User: A tryptophan sits on a helix of my target, an OmpR/PhoB-type domain-containing protein from Enterobacteriaceae. How does this nanobody meet it?

Target: MNKVLFGYYIGPDIQLDIIHKHLINTSGRLKSGKRERIPLRDTKLRLLMYLLAHGDKGVITTQRLMINVWDKYGLRSSAPRLWQVMQDLKLTLSMMGIDDDFISRVDNKGYQVNSAIVTALYCESRLQNLPINDTFSVDESRELHPSL

Starting nanobody: QVQLQESGGGLVQAGGSLRLSCAASGSISNIRTAGWYRQAPGKEREFVAGIASSDDANYADSVKGRFTISRDNAKNTVYLQMNSLKPEDTAVYYCAVSSGTPDDDDDDDFEDPYYWGQGTQVTVSS

Co-folded model of the target and the binder:
Amino acid sequence: MNKVLFGYYIGPDIQLDIIHKHLINTSGRLKSGKRERIPLRDTKLRLLMYLLAHGDKGVITTQRLMINVWDKYGLRSSAPRLWQVMQDLKLTLSMMGIDDDFISRVDNKGYQVNSAIVTALYCESRLQNLPINDTFSVDESRELHPSL
Amino acid sequence: QVQLQESGGGLVQAGGSLRLSCAASGSISNIRTAGWYRQAPGKEREFVAGIASSDDANYADSVKGRFTISRDNAKNTVYLQMNSLKPEDTAVYYCAVSSGTPDDDDDDDFEDPYYWGQGTQVTVSS
Repeated sequence: MNKVLFGYYIGPDIQLDIIHKHLINTSGRLKSGKRERIPLRDTKLRLLMYLLAHGDKGVITTQRLMINVWDKYGLRSSAPRLWQVMQDLKLTLSMMGIDDDFISRVDNKGYQVNSAIVTALYCESRLQNLPINDTFSVDESRELHPSL
Repeated sequence: QVQLQESGGGLVQAGGSLRLSCAASGSISNIRTAGWYRQAPGKEREFVAGIASSDDANYADSVKGRFTISRDNAKNTVYLQMNSLKPEDTAVYYCAVSSGTPDDDDDDDFEDPYYWGQGTQVTVSS
């Protein structure tokens, strides 16, 4: 049974498209001052994906974030740099309409995520067992998105 | 032209207090974070404290509980209240801001502060 992660839903109306590296507002209407679509650069994308993937397991430590977002990619990390990129990410999420309490700092430990509004999005690919990412092809009739 | 002007430095005895101010002039309309860095002689510049547009603050471990950063948006000014000062706090303190919106960022993962002040000396004597 092969499931391929292609995105996340962040309620009420935001979708992360990891293939095209965008946050997308799916509501069909934008409130004043909010963006329909914002691209994510690699480090902010990795940070967001790590938070979404591990947020249901409690507080994510600063050390785990520095290792998994920077160190494993050959980049230098520091707690101030993590903090600054986190503030940029939170501002990006706010521009999409996601409340500031979606990601909360837990002093001296790390960050926690309101995982109750997060849903991982998978393609079912039992018939597509390819070593490349061909399974990320969009099929509008197969994926029932909650864009309503 | 954007300029940052620090004030409030000086000589103080250990255990004493100082309040640093950083007034911005010019157009810093898109501040993501603002903060303070310090550099002691022969050492690299190090982060001291930062404050985001949301008022979320971050502190170096060496100053937590002793220093408080704040901002006054109406005056375009950032403050650093420094209490329980120690001789190892002796340094030149620099105000710095990072500006721009997140979707304007074409750089890699590296985000240095974009504007810097000229620095103010803080000296803590025993």

Expert: All structures and binding verdicts here come from computation, not experiment. Numbering is sequential along each chain, not by antibody convention. The binder's Thr33, Ala52 and Asn58 rest against that tryptophan, the target's Trp83. Nearby, binder Arg32 pairs with target Asp88, while CDR3 reaches the target's Lys44, Leu91 and Met95.

User: With this as parent, do Pro102Asp and Glu111Phe in CDR3 tighten or loosen the modelled complex?

Expert: Neither; it is about unchanged, so the parent stays. Pro102 lies against the target's Leu91 and Met95. Aspartate trades that for a salt bridge to target Lys44 but approaches the like-charged Asp88, so gains and losses may cancel. Either residue at 111 only grazes target Gln84.

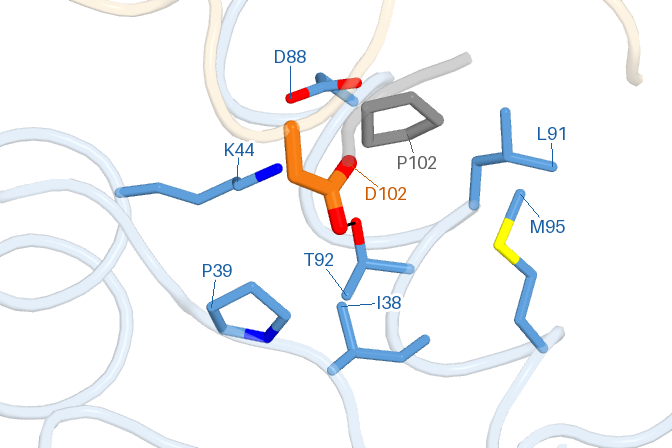
Pro102Asp near target Lys44, Asp88, Leu91 and Met95, with the old side chain gray, the new orange and the target blue. The close-ups each come from a single predicted structure, whose polar contacts are dashed; a bond that most other predictions lack is treated as absent in the text.

User: Consider Asp109Glu in CDR3. Does it raise, lower or preserve predicted binding?

Expert: It roughly preserves it, and the parent stays. Aspartate only brushes target Arg81, and the longer glutamate finds no lasting partner, though binder Thr33 gains a hydrogen bond to target Gln84.

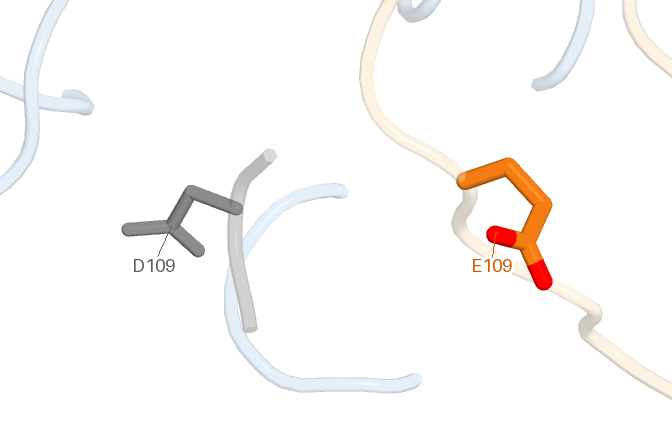
Asp109Glu, with the old binder overlaid on the new pose.

User: Do Asp56Asn in CDR2 and Asp103Asn in CDR3 improve complementarity?

Expert: No, predicted binding worsens sharply, with no reliable pose. Asp56 hydrogen-bonds to the target's Trp83 and Gln87 and forms a salt bridge with Arg105; Asp103 skims its Arg35 and Ile38. Both charges go together, so neither edit can be blamed alone.

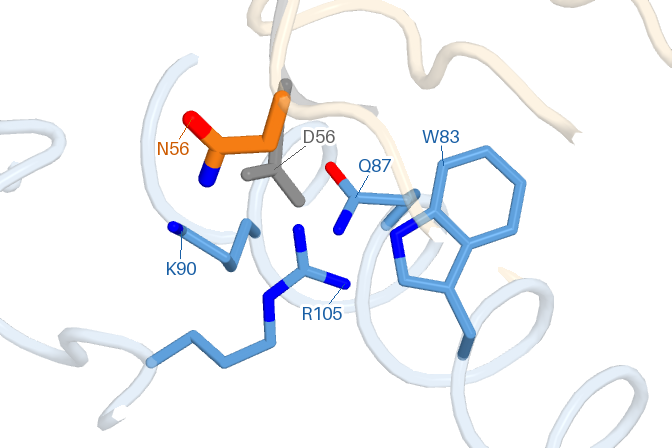
Asp56Asn overlaid on the parent's pose, near target Trp83, Gln87 and Arg105.

User: After Ser54Tyr in CDR2 and Asp109Trp, does the binder attach better?

Expert: No, it is predicted to attach far less well, and cannot be placed confidently. The original residues merely graze the target's Gln87 and Arg81, respectively. Bulky rings may not fit at one or both positions.

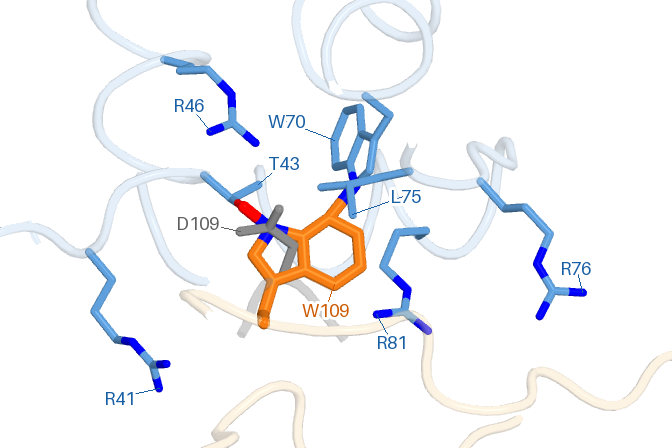
Asp109Trp near target Arg41, Trp70 and Arg81.

User: Do Asp56Leu and, in CDR3, Phe110Tyr tighten or loosen the modelled complex?

Expert: They loosen it greatly, leaving no dependable pose. Leucine cannot make Asp56's polar bonds, and tyrosine adds a hydroxyl to a ring lying against target Arg81. Either could matter.

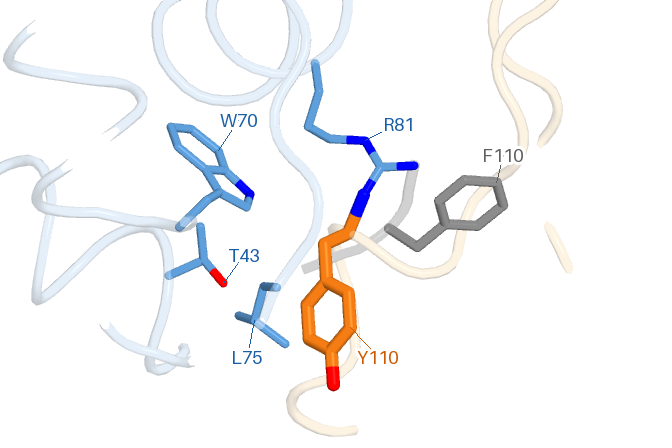
Phe110Tyr near target Trp70, Leu75 and Arg81.

User: Consider Pro113Tyr in CDR3. What happens to predicted binding?

Expert: It rises, and this mutant becomes the parent. Neither residue touches the target consistently, so contacts do not explain the gain. The pose shifts and binder Pro102 leaves target Leu91; removing a rigid proline may let the loop settle differently.

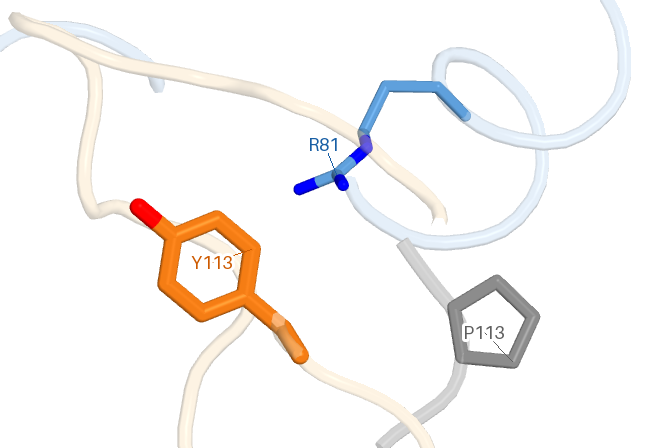
Pro113Tyr near target Arg81, with the old binder overlaid on the new pose.

User: Do Ala52Gln in CDR2 and Ser98Thr in CDR3 improve the fit?

Expert: No, predicted binding worsens greatly, and the pose becomes uncertain. Ala52 nestles against the target's Trp83 and Gln87, while Ser98 has no steady partner in this parent. Crowding by glutamine is plausible but not isolated.

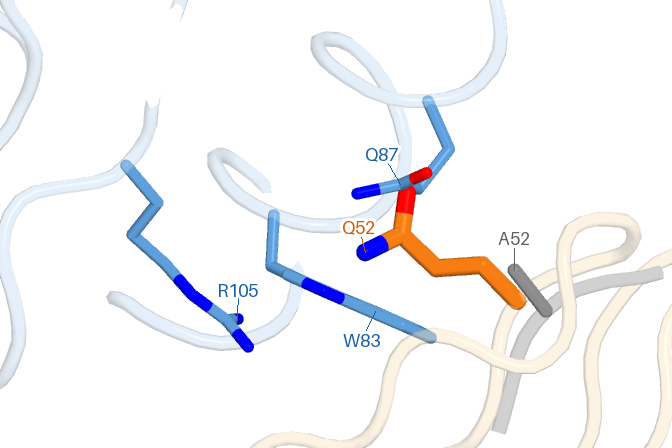
Ala52Gln overlaid on the parent's pose, near target Trp83 and Gln87.

User: After Asp56Arg alone, does the binder attach better?

Expert: No, predicted attachment is far weaker, with no trustworthy pose. A long, positive side chain replaces the acid paired with target Arg105, so repulsion and bulk probably both hurt.

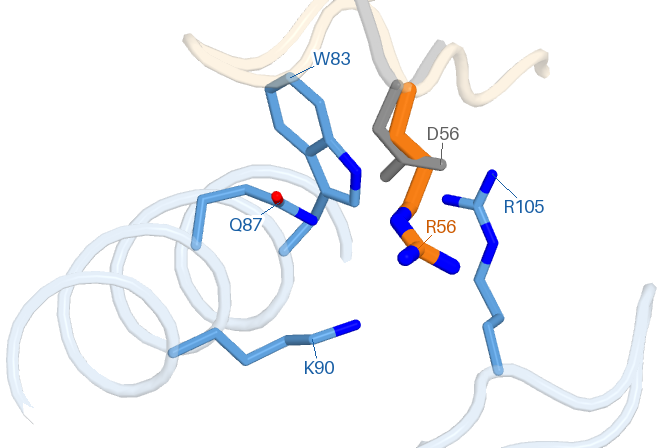
Asp56Arg overlaid on the parent's pose, near target Trp83, Lys90 and Arg105.

User: Do Thr33Lys in CDR1 and Asp108Leu in CDR3 tighten or loosen the modelled complex?

Expert: They loosen it greatly, and no convincing pose emerges. Thr33 rests on target Trp83, where lysine may be too long. Asp108 lightly touches the target's Leu75, Arg76 and Arg81, so losing its charge could also contribute.

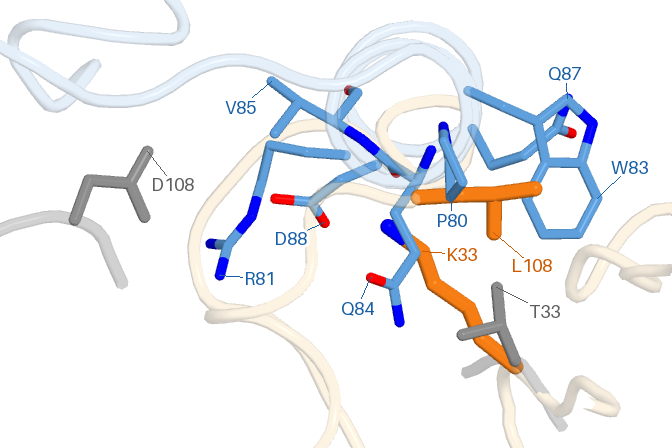
Thr33Lys and Asp108Leu overlaid on the parent's pose, near target Arg81, Trp83 and Gln84.

User: Consider Asp105Tyr and Asp112Gly, both in CDR3. Do they raise, lower or preserve predicted binding?

Expert: They raise it, and both carry forward. Binder Asp105 bonds with the target's Thr43 and Arg46 but sits against its negative Asp42. In the shifted pose, Tyr105 instead makes a backbone hydrogen bond to target Arg41. Position 112 has no steady contact either way. Less repulsion or a more flexible loop could explain the gain.

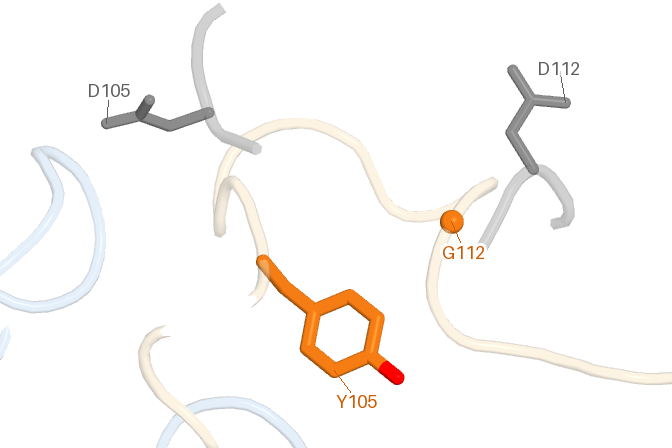
Asp105Tyr and Asp112Gly, with the old binder overlaid on the new pose.

User: Does Asp56Ile improve complementarity?

Expert: No, predicted binding worsens sharply. The hydrogen bonds and salt bridge vanish, the pose moves, and isoleucine only skims the target's Trp83, Gln87 and Asp100. A branched hydrocarbon seems ill suited to this largely polar spot.

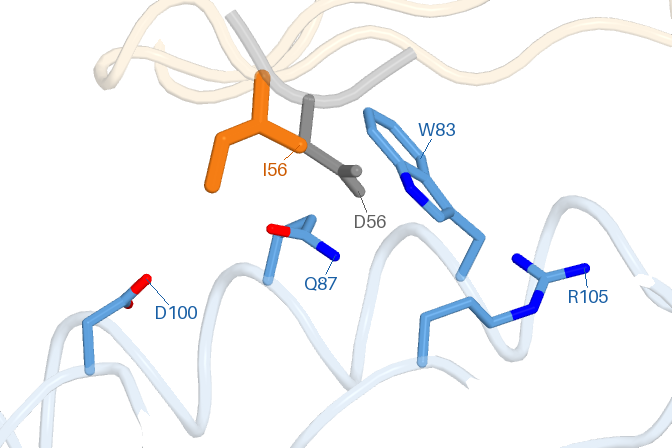
Asp56Ile near target Trp83, Gln87, Asp100 and Arg105.

User: After Asp107Gly and Asp108Asn in CDR3, does the binder attach better?

Expert: No, it is predicted to attach less well. Gly107 keeps a backbone bond to target Arg81 and removes a negative charge near Asp88, but both positions lose hold of target Thr43. Binder Tyr114 also leaves target Gln84. These losses apparently outweigh binder Tyr105's new packing on target Val85 and Asp88.

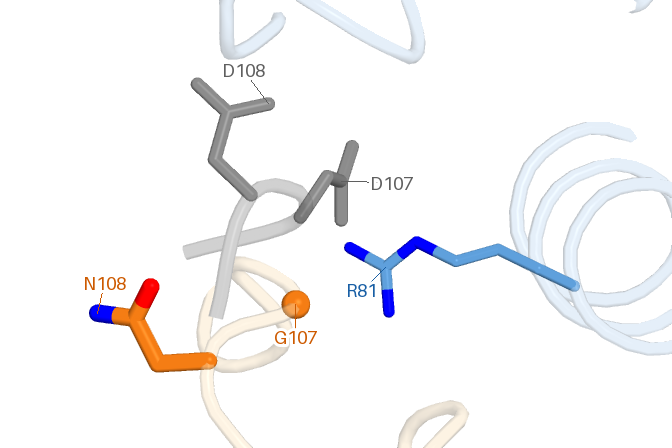
Asp107Gly and Asp108Asn near target Arg81, with the old binder overlaid on the new pose.

User: Do Asp56Ser and Ala57Thr in CDR2 tighten or loosen the modelled complex?

Expert: They tighten it, giving a new parent. Ser56 gives up aspartate's bonds and only brushes the target's Trp83 and Gln87, while Thr57 keeps alanine's backbone bond to target Arg105. The contacts do not explain the gain, but the salt bridge is evidently dispensable here. Serine may be tolerated because it is small and polar, or threonine may compensate.

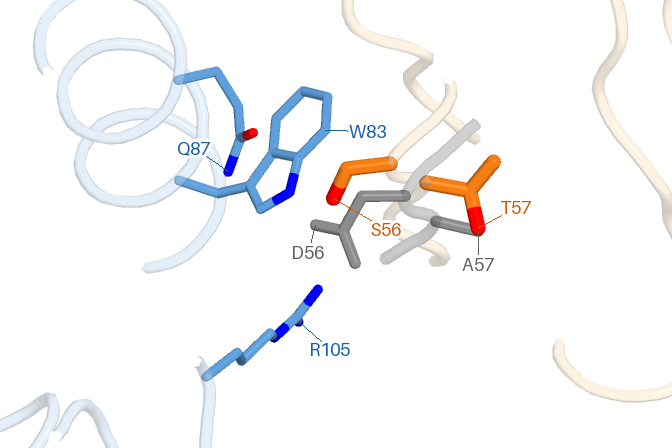
Asp56Ser and Ala57Thr near target Trp83, Gln87 and Arg105.

User: Consider Ser98Arg. Does it raise, lower or preserve predicted binding?

Expert: It raises it and joins the parent. Serine hardly reaches target Gln84, whereas the long, positive arginine packs against target Asp88 and forms a salt bridge, a likely source of the gain. The pose also shifts: binder Thr33 meets target Gln87, Glu111 bonds to target Thr43, and Asp104 replaces Asp103 as the partner of target Arg35.

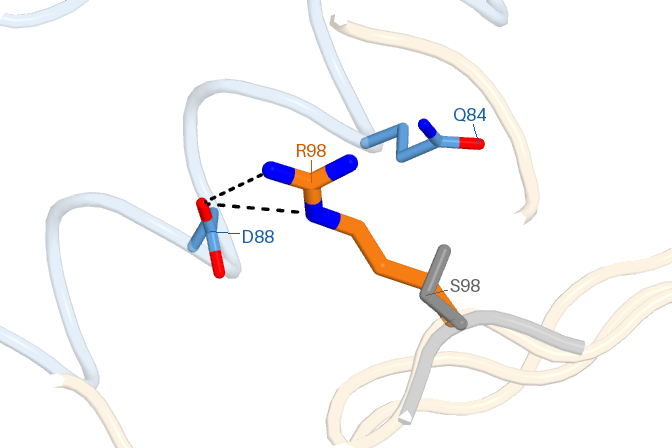
Ser98Arg near target Gln84 and Asp88.

User: Does Ser54Pro improve the fit?

Expert: No, predicted binding worsens greatly. Serine only grazes the target's Gln87 and Asp100, and proline has no steady contact. Despite new hydrogen bonds elsewhere, binder Thr33, Thr101 and Glu111 lose contacts with target Gln87, Met95 and Thr43, respectively. Proline's constrained backbone may distort CDR2.

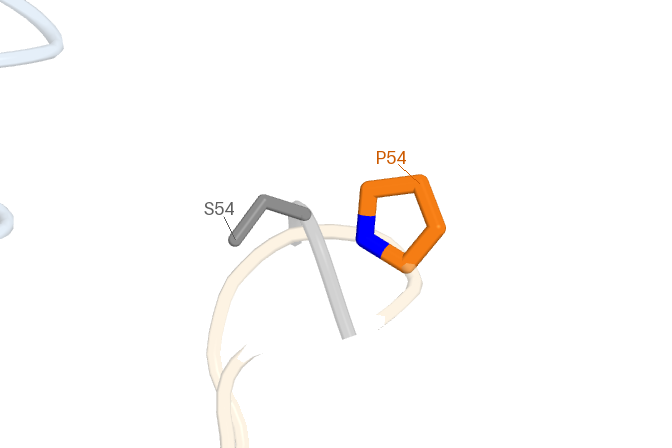
Ser54Pro, with the old binder overlaid on the new pose.

User: After Phe110Pro and Glu111Phe, does the binder attach better?

Expert: No, it is predicted to attach less well, in a shifted pose. Position 110 has little contact either way. In this parent, however, Glu111 hydrogen-bonds to the target's Thr43 and Trp70 and makes backbone bonds with Arg81 and Gln84; phenylalanine merely brushes the last two. Losing that network probably hurts, though proline may contribute. Glu111 hardly touches the target in the starting design, which may explain why the same edit seems harmless there.

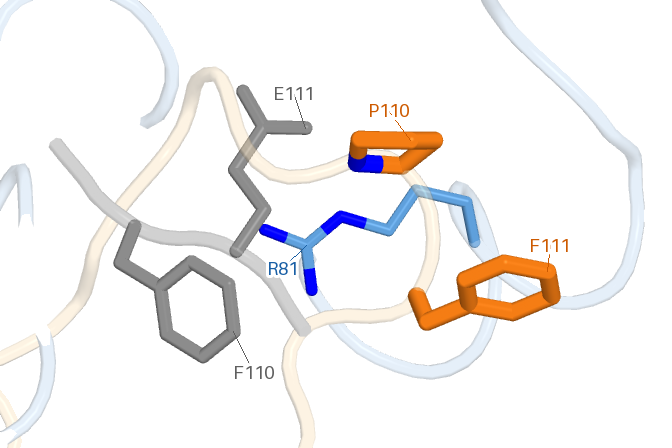
Phe110Pro and Glu111Phe near target Arg81, with the old binder overlaid on the new pose.

User: Which design comes out best, and what does this target want?

Expert: The best carries Asp56Ser, Ala57Thr, Ser98Arg, Asp105Tyr, Asp112Gly and Pro113Tyr. Its modelled interface is confident, and its predicted binding is far better than the start's.

Final nanobody: QVQLQESGGGLVQAGGSLRLSCAASGSISNIRTAGWYRQAPGKEREFVAGIASSDSTNYADSVKGRFTISRDNAKNTVYLQMNSLKPEDTAVYYCAVRSGTPDDYDDDDFEGYYYWGQGTQVTVSS

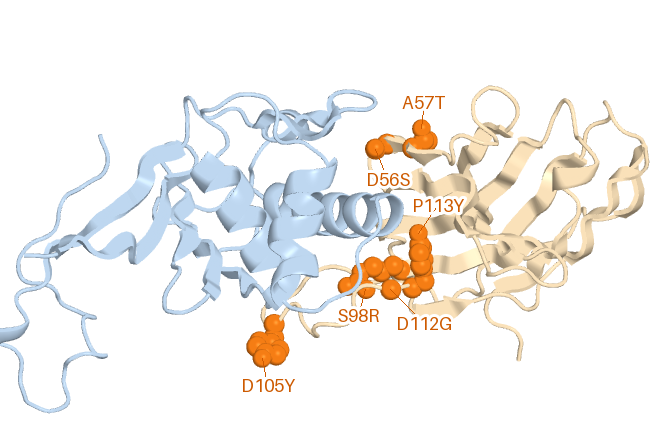
The final complex, target pale blue and binder pale orange, with side chains that differ from the start as orange spheres.

The predictions favor compact binder residues at 33 and 52 against the target's Trp83 and Gln87, and arginines at 32 and 98 pairing with its Asp88. In CDR3, they favor Thr101 and Pro102 against target Met95, acids at 104 and 106 facing target Arg35 and Lys44, and Glu111 bonded to target Thr43 and Trp70. Tyr113 ultimately bonds to target Gln84. Several of these preferences rest on contacts or paired edits rather than isolated changes.

At binder position 56, the predictions favor aspartate, or serine alongside Thr57, and disfavor arginine and isoleucine. They also argue against proline at 54 and, less certainly, against enlarging the side chains that lie on the target's Trp83.